Interface mutations in a nanobody designed against an ArnR1-like winged helix-turn-helix domain

The starting design was a 120-residue nanobody (VHH), modelled with all three CDR loops against an ArnR1-like winged helix-turn-helix domain-containing protein. All structures were predicted, and all statements about binding derive from them rather than from measurement. Numbering is sequential along each chain, not by an antibody scheme.

Target sequence: MPELEKELLTTTGRLLLFLGRSGGLATFTDVRRVIGSQIYYALKQAITLGLVVEEEEGRRIRLTERGRILAECLARCF

Starting design: QVQLQESGGGLVQPGGSLRLSCTASESLDYIHNMGWYRQISGKERELVARIFGLSGRRDYSDSVKGRFTITRDNTKNTVYLQMNSLKRGDTAVYYCNALGFKDDRDITIWGQGTQVTVSS

Predicted structure:
């Protein structure tokens, strides 16, 4: 439910949900396309919270184990 | 058009220090990582050090760990490599490298290289 996600989740929450639906890994370009102009803030926050890591020299974003657990939890509601 | 400008190379005695700098000529939308590679004569170009844009993680080759330090000035799109306890084996051309993001695509940018020579 895309409209519900936008109304109830922060951009960081939407990032986790997208990554979870993408098998836990996505390119920076795909994340940028989905999240838009707030990608830099959302990624910085997610990294700081230990929810994602950079891979492939920063070209890919992967959920950590903690991030995967949270993404799965969010997915049950959306 | 994005270009990288290195400076700080030169001739130094063993045990000495040098500081390299590298500045991007215009802003990228984002920098995935930025750092230095070197090419020792007769060998392939190898990673020396790099720093990641979001995490601030620093990668070093084993041969320089503990002797070299990479830092970044976010306000100037500039990275620095402090090279201490230099050895003759560090003699090489040092190339700045940036993996950036601009106009919805990844781009790789190399500097022209700066010579570092460690000799007595």
């Amino acid at each position: 439910m895309p409209e519900l996600e936008k109304e109830l989740l922060t951009t960081t929450g939407r990032l986790l949900l997208f990554l979870g639906r993408s098998g836990g890994l996505a390119t920076f370009t795909d994340v940028r396309r989905v999240i838009g102009s707030q990608i830099y803030y959302a990624l910085k926050q997610a990294i700081t919270l230990g929810l994602v890591v950079e891979e492939e020299e920063g070209r890919r974003i992967r959920l950590t184990e903690r991030g995967r657990i949270l993404a799965e939890c969010l997915a049950r509601c959306f | 058009q994005v270009q990288l400008q290195e400076s700080g190379g030169g001739l130094v005695q063993p045990g000495g220090s040098l500081r390299l700098s590298c500045t991007a000529s215009e802003s990228l939308d984002y920098i995935h990582n930025m750092g230095w590679y070197r090419q020792i004569s007769g060998k392939e170009r190898e990673l020396v050090a790099r720093i990641f844009g979001l995490s601030g993680r620093r990668d070093y080759s084993d041969s320089v760990k503990g002797r070299f330090t990479i830092t970044r000035d976010n306000t100037k799109n500039t990275v620095y490599l402090q090279m201490n306890s230099l050895k003759r084996g560090d003699t090489a051309v040092y190339y700045c490298n940036a993996l950036g993001f601009k106009d919805d695509r990844d781009i790789t940018i190399w500097g022209q290289g700066t010579q570092v020579t460690v000799s007595s």

In CDR1, Y30 lay against target F28 and Y40, while H32 touched target F28, G58 and R59. H32 and N33 hydrogen bonded to the target backbone at G58 and E57, respectively. In CDR2, R50 formed a salt bridge with target E57, F52 covered target E54 and E57, and S55 hydrogen bonded to target E54. Binder L54 rested on that glutamate and on the target's helical L43, K44 and I47. In CDR3, L99 met target E57 and R59, F101 met target F28 and R32, and D106 touched target R59. Each trial was compared with the parent sequence, the best design up to that point.

In trial 1, the binder bearing R50N was predicted to engage the target about as tightly as the parent sequence. The short, neutral asparagine only grazed target E57, and binder N33 exchanged its hydrogen bond to that residue for packing. The salt bridge appeared dispensable, and the parent was kept.

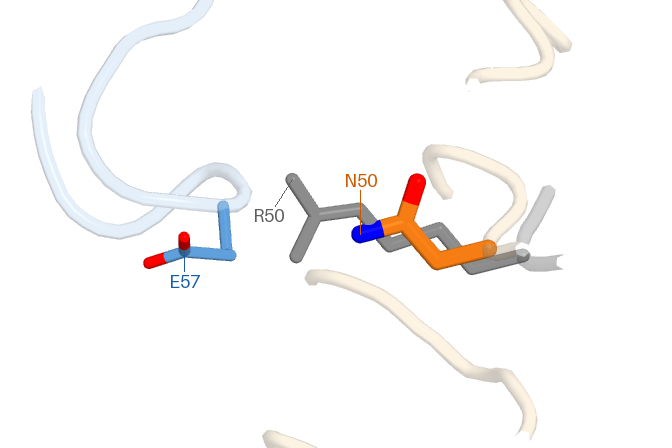
R50N beside target E57, with the old side chain gray, the new one orange and target residues blue. The close-ups each come from a single predicted structure, whose polar contacts are dashed; the description keeps to bonds found in a majority of the models.

Trial 2 introduced H32S+S55T, a variant expected to bind more weakly than the parent sequence. No reliable binding geometry emerged. Serine may have been too small to cover target F28, and threonine's added methyl may have disturbed the bond to target E54, but these effects could not be separated.

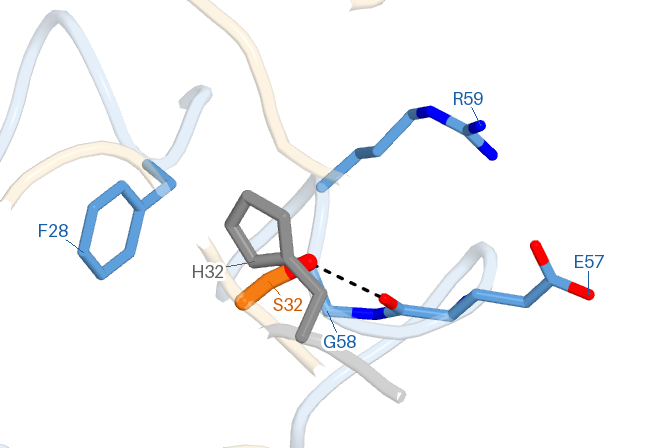
H32S with target F28, E57, G58 and R59.

Trial 3 tested N33H+L99Y, which lowered the predicted affinity. The complex could not be modelled with confidence. Both mutations put rings beside target E57, so crowding by either was plausible.

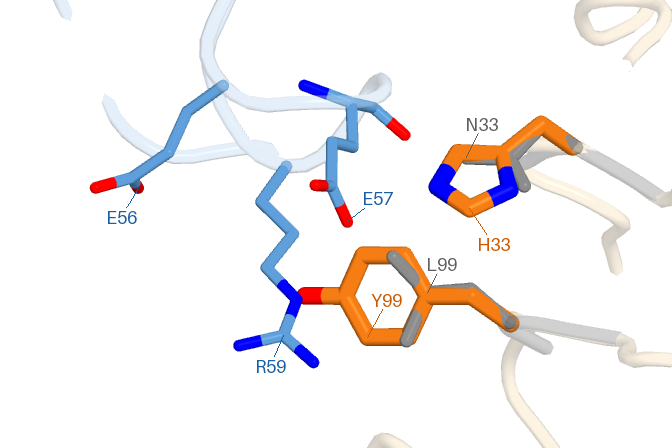
N33H+L99Y laid onto the parent's pose, with target E56, E57 and R59.

The binder bearing Y30E+H32K, in trial 4, underperformed the parent sequence in the prediction. Its placement was uncertain. Both rings originally touched target F28, a nonpolar surface that charged replacements would probably suit poorly.

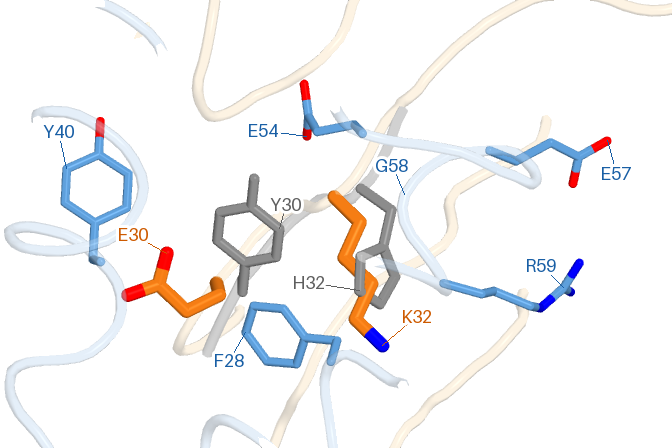
Y30E+H32K with target F28, Y40, E57, G58 and R59.

With N33K, in trial 5, predicted engagement was impaired. No dependable pose was found, although lysine might seem a natural partner for target E57. The asparagine had bonded to that residue's backbone, however, a role for which lysine was perhaps too long.

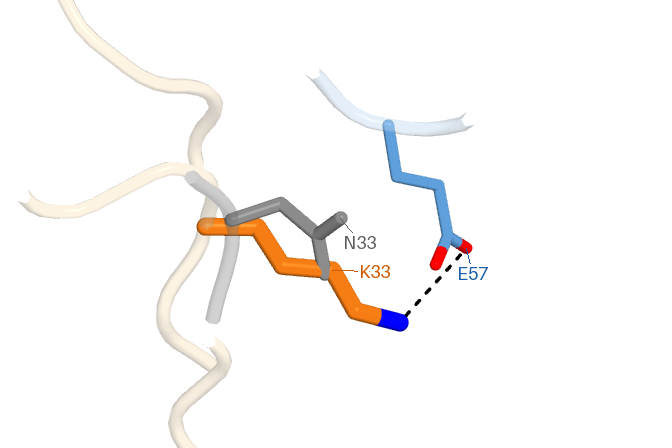
N33K beside target E57.

In trial 6, the binder bearing H32L+F52Y was modelled to hold the target about as tightly as the parent sequence, which was retained. Leucine kept the packing on target F28 and G58 without histidine's hydrogen bond or its contact with target R59. Tyrosine covered target E54 and E57 as phenylalanine had. Binder R50 gained packing on target E57, while binder D106 left target R59.

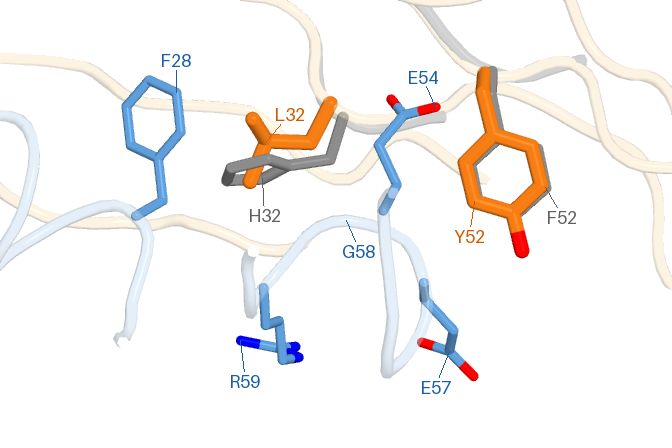
H32L+F52Y with target F28, E54, E57, G58 and R59.

The L54Y variant of trial 7 was expected to bind more weakly. It had no well-defined position on the target. Leucine had fitted against target L43, K44, I47 and E54, where a larger, rigid ring with a hydroxyl may have lacked room.

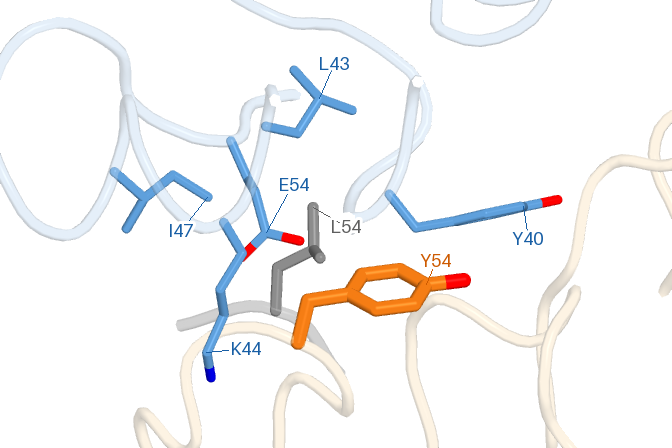
L54Y laid onto the parent's pose, with target Y40, L43, K44, I47 and E54.

Trial 8 combined N33H+L99T, and the computed affinity fell. The pose was again unresolved. Every bulkier residue tried at binder position 33 had accompanied a decline, suggesting limited space, although threonine also offered less nonpolar surface to target E57 and R59 than leucine did.

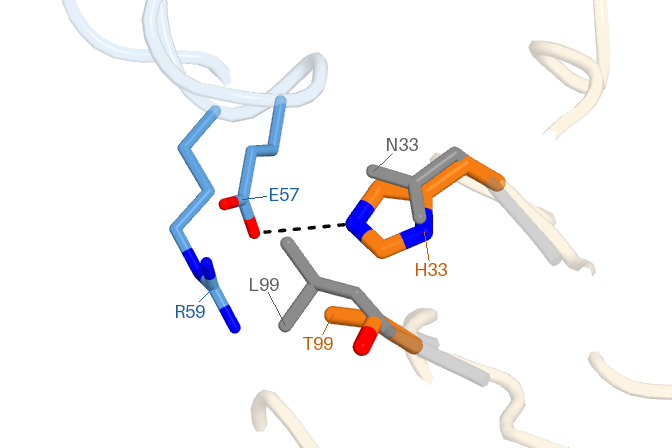
N33H+L99T with target E57 and R59.

In trial 9, the binder bearing L99I performed much like the parent sequence in the prediction. Isoleucine, of equal size and similarly nonpolar, preserved the packing on target E57 and R59. Binder F52 reached target G58 and binder T108 hydrogen bonded to target R59, but the parent was not replaced.

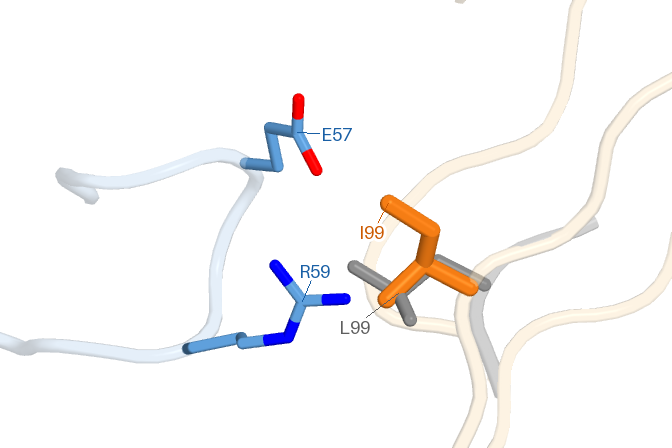
L99I with target E57 and R59.

With H32Q+L99I, in trial 10, predicted engagement was impaired. No trustworthy pose was obtained. Because L99I alone had been tolerated, glutamine was the likelier cause, its polar amide perhaps being a poor cover for target F28.

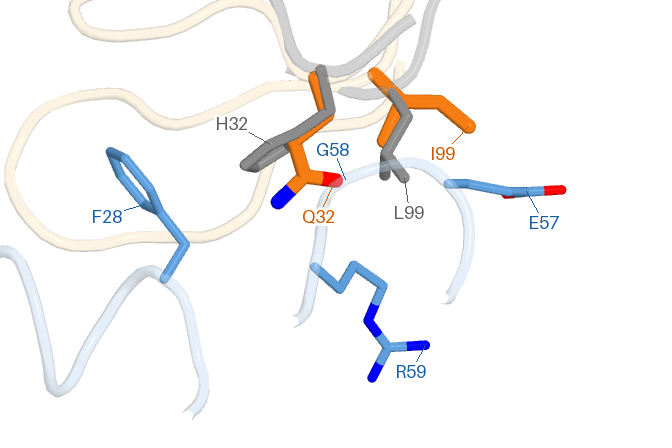
H32Q+L99I with target F28, E57, G58 and R59.

In trial 11, the binder bearing H32M was predicted to engage the target more tightly than the parent sequence. Methionine retained the packing on target F28, G58 and R59 but gave up the hydrogen bond, suggesting that nonpolar fit mattered more here. Binder F52 gained contact with target G58, and the backbone of binder L54 bonded to target E54, while binder D106 lost contact with target R59. H32M was carried forward.

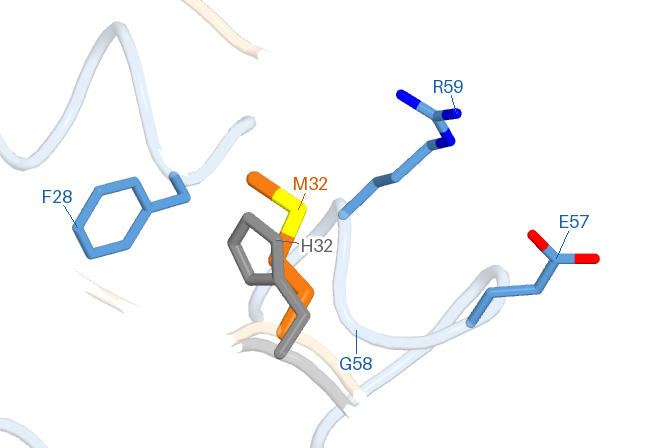
H32M with target F28, E57, G58 and R59.

Trial 12 added N33S+L99I, a variant expected to bind more tightly than its H32M parent. The smaller serine kept the hydrogen bond to the backbone of target E57. Isoleucine touched target E57 and R59, whereas leucine in this parent reached only R59, and binder T108 again bonded to target R59. Binder R50 traded its salt bridge for packing on target E57, and binder L54 lost packing on target K44 and E54. Neither mutation was tested alone in this background, and both entered the parent sequence.

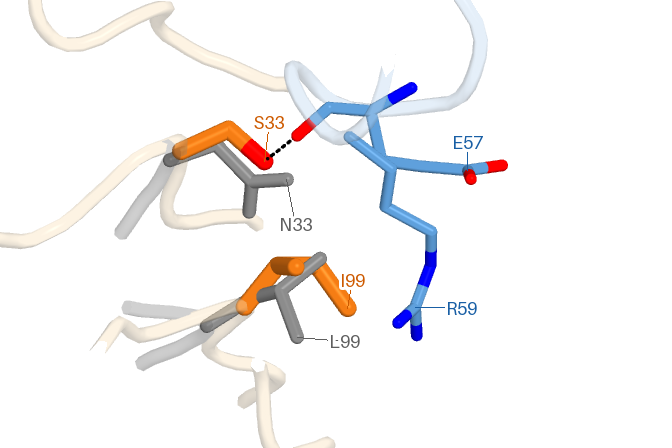
N33S+L99I with target E57 and R59.

Trial 13 tested M32Q+D106N, which lowered the predicted affinity sharply. Glutamine hydrogen bonded to the backbone of target G58 but abandoned target F28 and R59. Binder D106 had formed a salt bridge with target R59 in this parent, whereas neutral asparagine only brushed target T29 and R59. Binder D104 paired with target R32 as binder F101 left it. Lost nonpolar cover, lost charge pairing or both could have explained the drop.

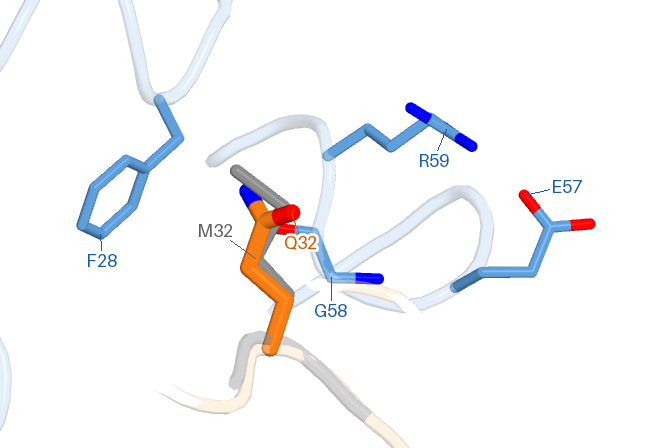
M32Q with target F28, E57, G58 and R59.

The binder bearing M32L+F52Y, in trial 14, outperformed the parent sequence in the prediction. Leucine packed on target F28 and G58, no longer reaching R59, while tyrosine preserved the contacts with target E54, E57 and G58. Binder L54 regained packing on target E54. These modest shifts did not clearly explain the gain. The same residues had been neutral in trial 6, so their value seemed to depend on the surrounding sequence. Both were carried forward.

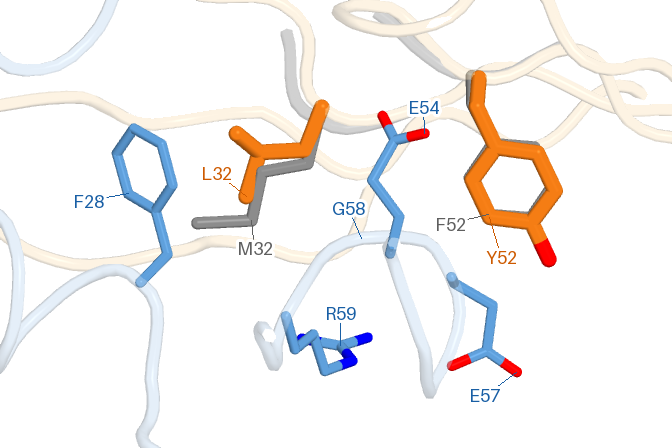
M32L+F52Y with target F28, E54, E57, G58 and R59.

With F101G, in trial 15, predicted engagement was impaired. The ring had covered target F28, T29 and R32, and glycine, having no side chain, made no lasting contact. Binder Y30 picked up target R32 and binder D106 bonded to target T29, apparently without compensating. Binder S33 also lost packing on target E57, and CDR2 loosened around target E54.

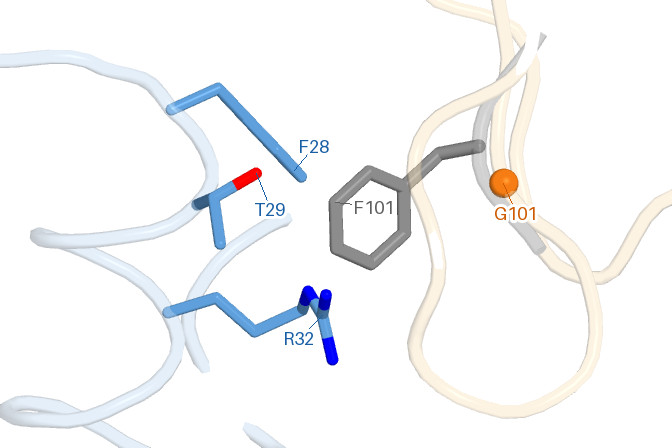
F101G with target F28, T29 and R32.

In trial 16, the binder bearing S55T was predicted to engage the target far less tightly than the parent sequence. Serine had touched target I47 and hydrogen bonded to target E54 through both its side chain and backbone. Threonine kept only the I47 contact. Binder L54 and R57 also lost their bonds to target E54, and binder S33 its packing on target E57, although the backbone of binder I31 gained a bond to target Y40. Threonine also carries a hydroxyl, so its extra methyl probably disrupted a closely fitted network.

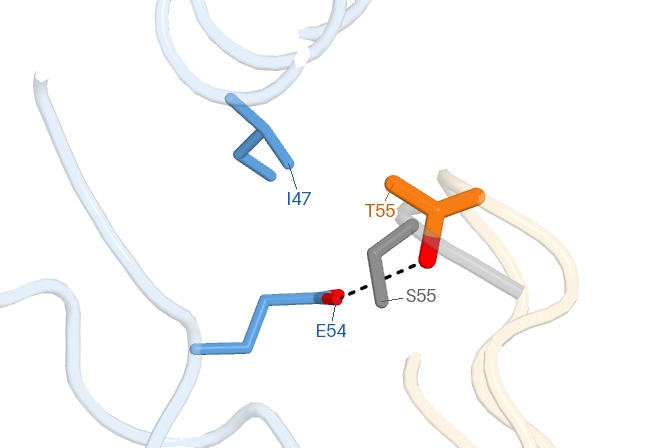
S55T with target I47 and E54.

The best design overall was that of trial 14, carrying H32L+N33S+F52Y+L99I. It was predicted to bind far better than the starting design, with moderate confidence in the modelled interface.

Final design: QVQLQESGGGLVQPGGSLRLSCTASESLDYILSMGWYRQISGKERELVARIYGLSGRRDYSDSVKGRFTITRDNTKNTVYLQMNSLKRGDTAVYYCNAIGFKDDRDITIWGQGTQVTVSS

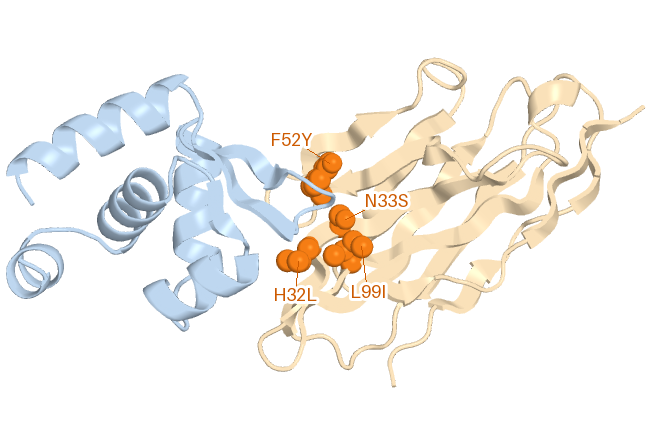
The final complex, with the target pale blue, the binder pale orange and side chains differing from the start as orange spheres.

Overall, the predictions favored nonpolar cover of target F28 and its neighbors, supplied by binder Y30, F101 and a leucine or methionine at position 32. Along target E57 to R59, they favored a small hydrogen-bonding residue at binder position 33, an aromatic ring at 52 and a branched aliphatic residue at 99. Binder D106 and T108 provided polar partners for target R59, whereas a salt bridge from position 50 appeared unnecessary. Around target I47 and E54, the preference was for leucine at binder position 54 and serine at 55. The predictions argued against extra bulk at binder positions 33, 54 and 55 and against removing the ring at 101. Serine, glutamine and lysine at position 32 also appeared unfavorable, although each was tested only alongside another mutation.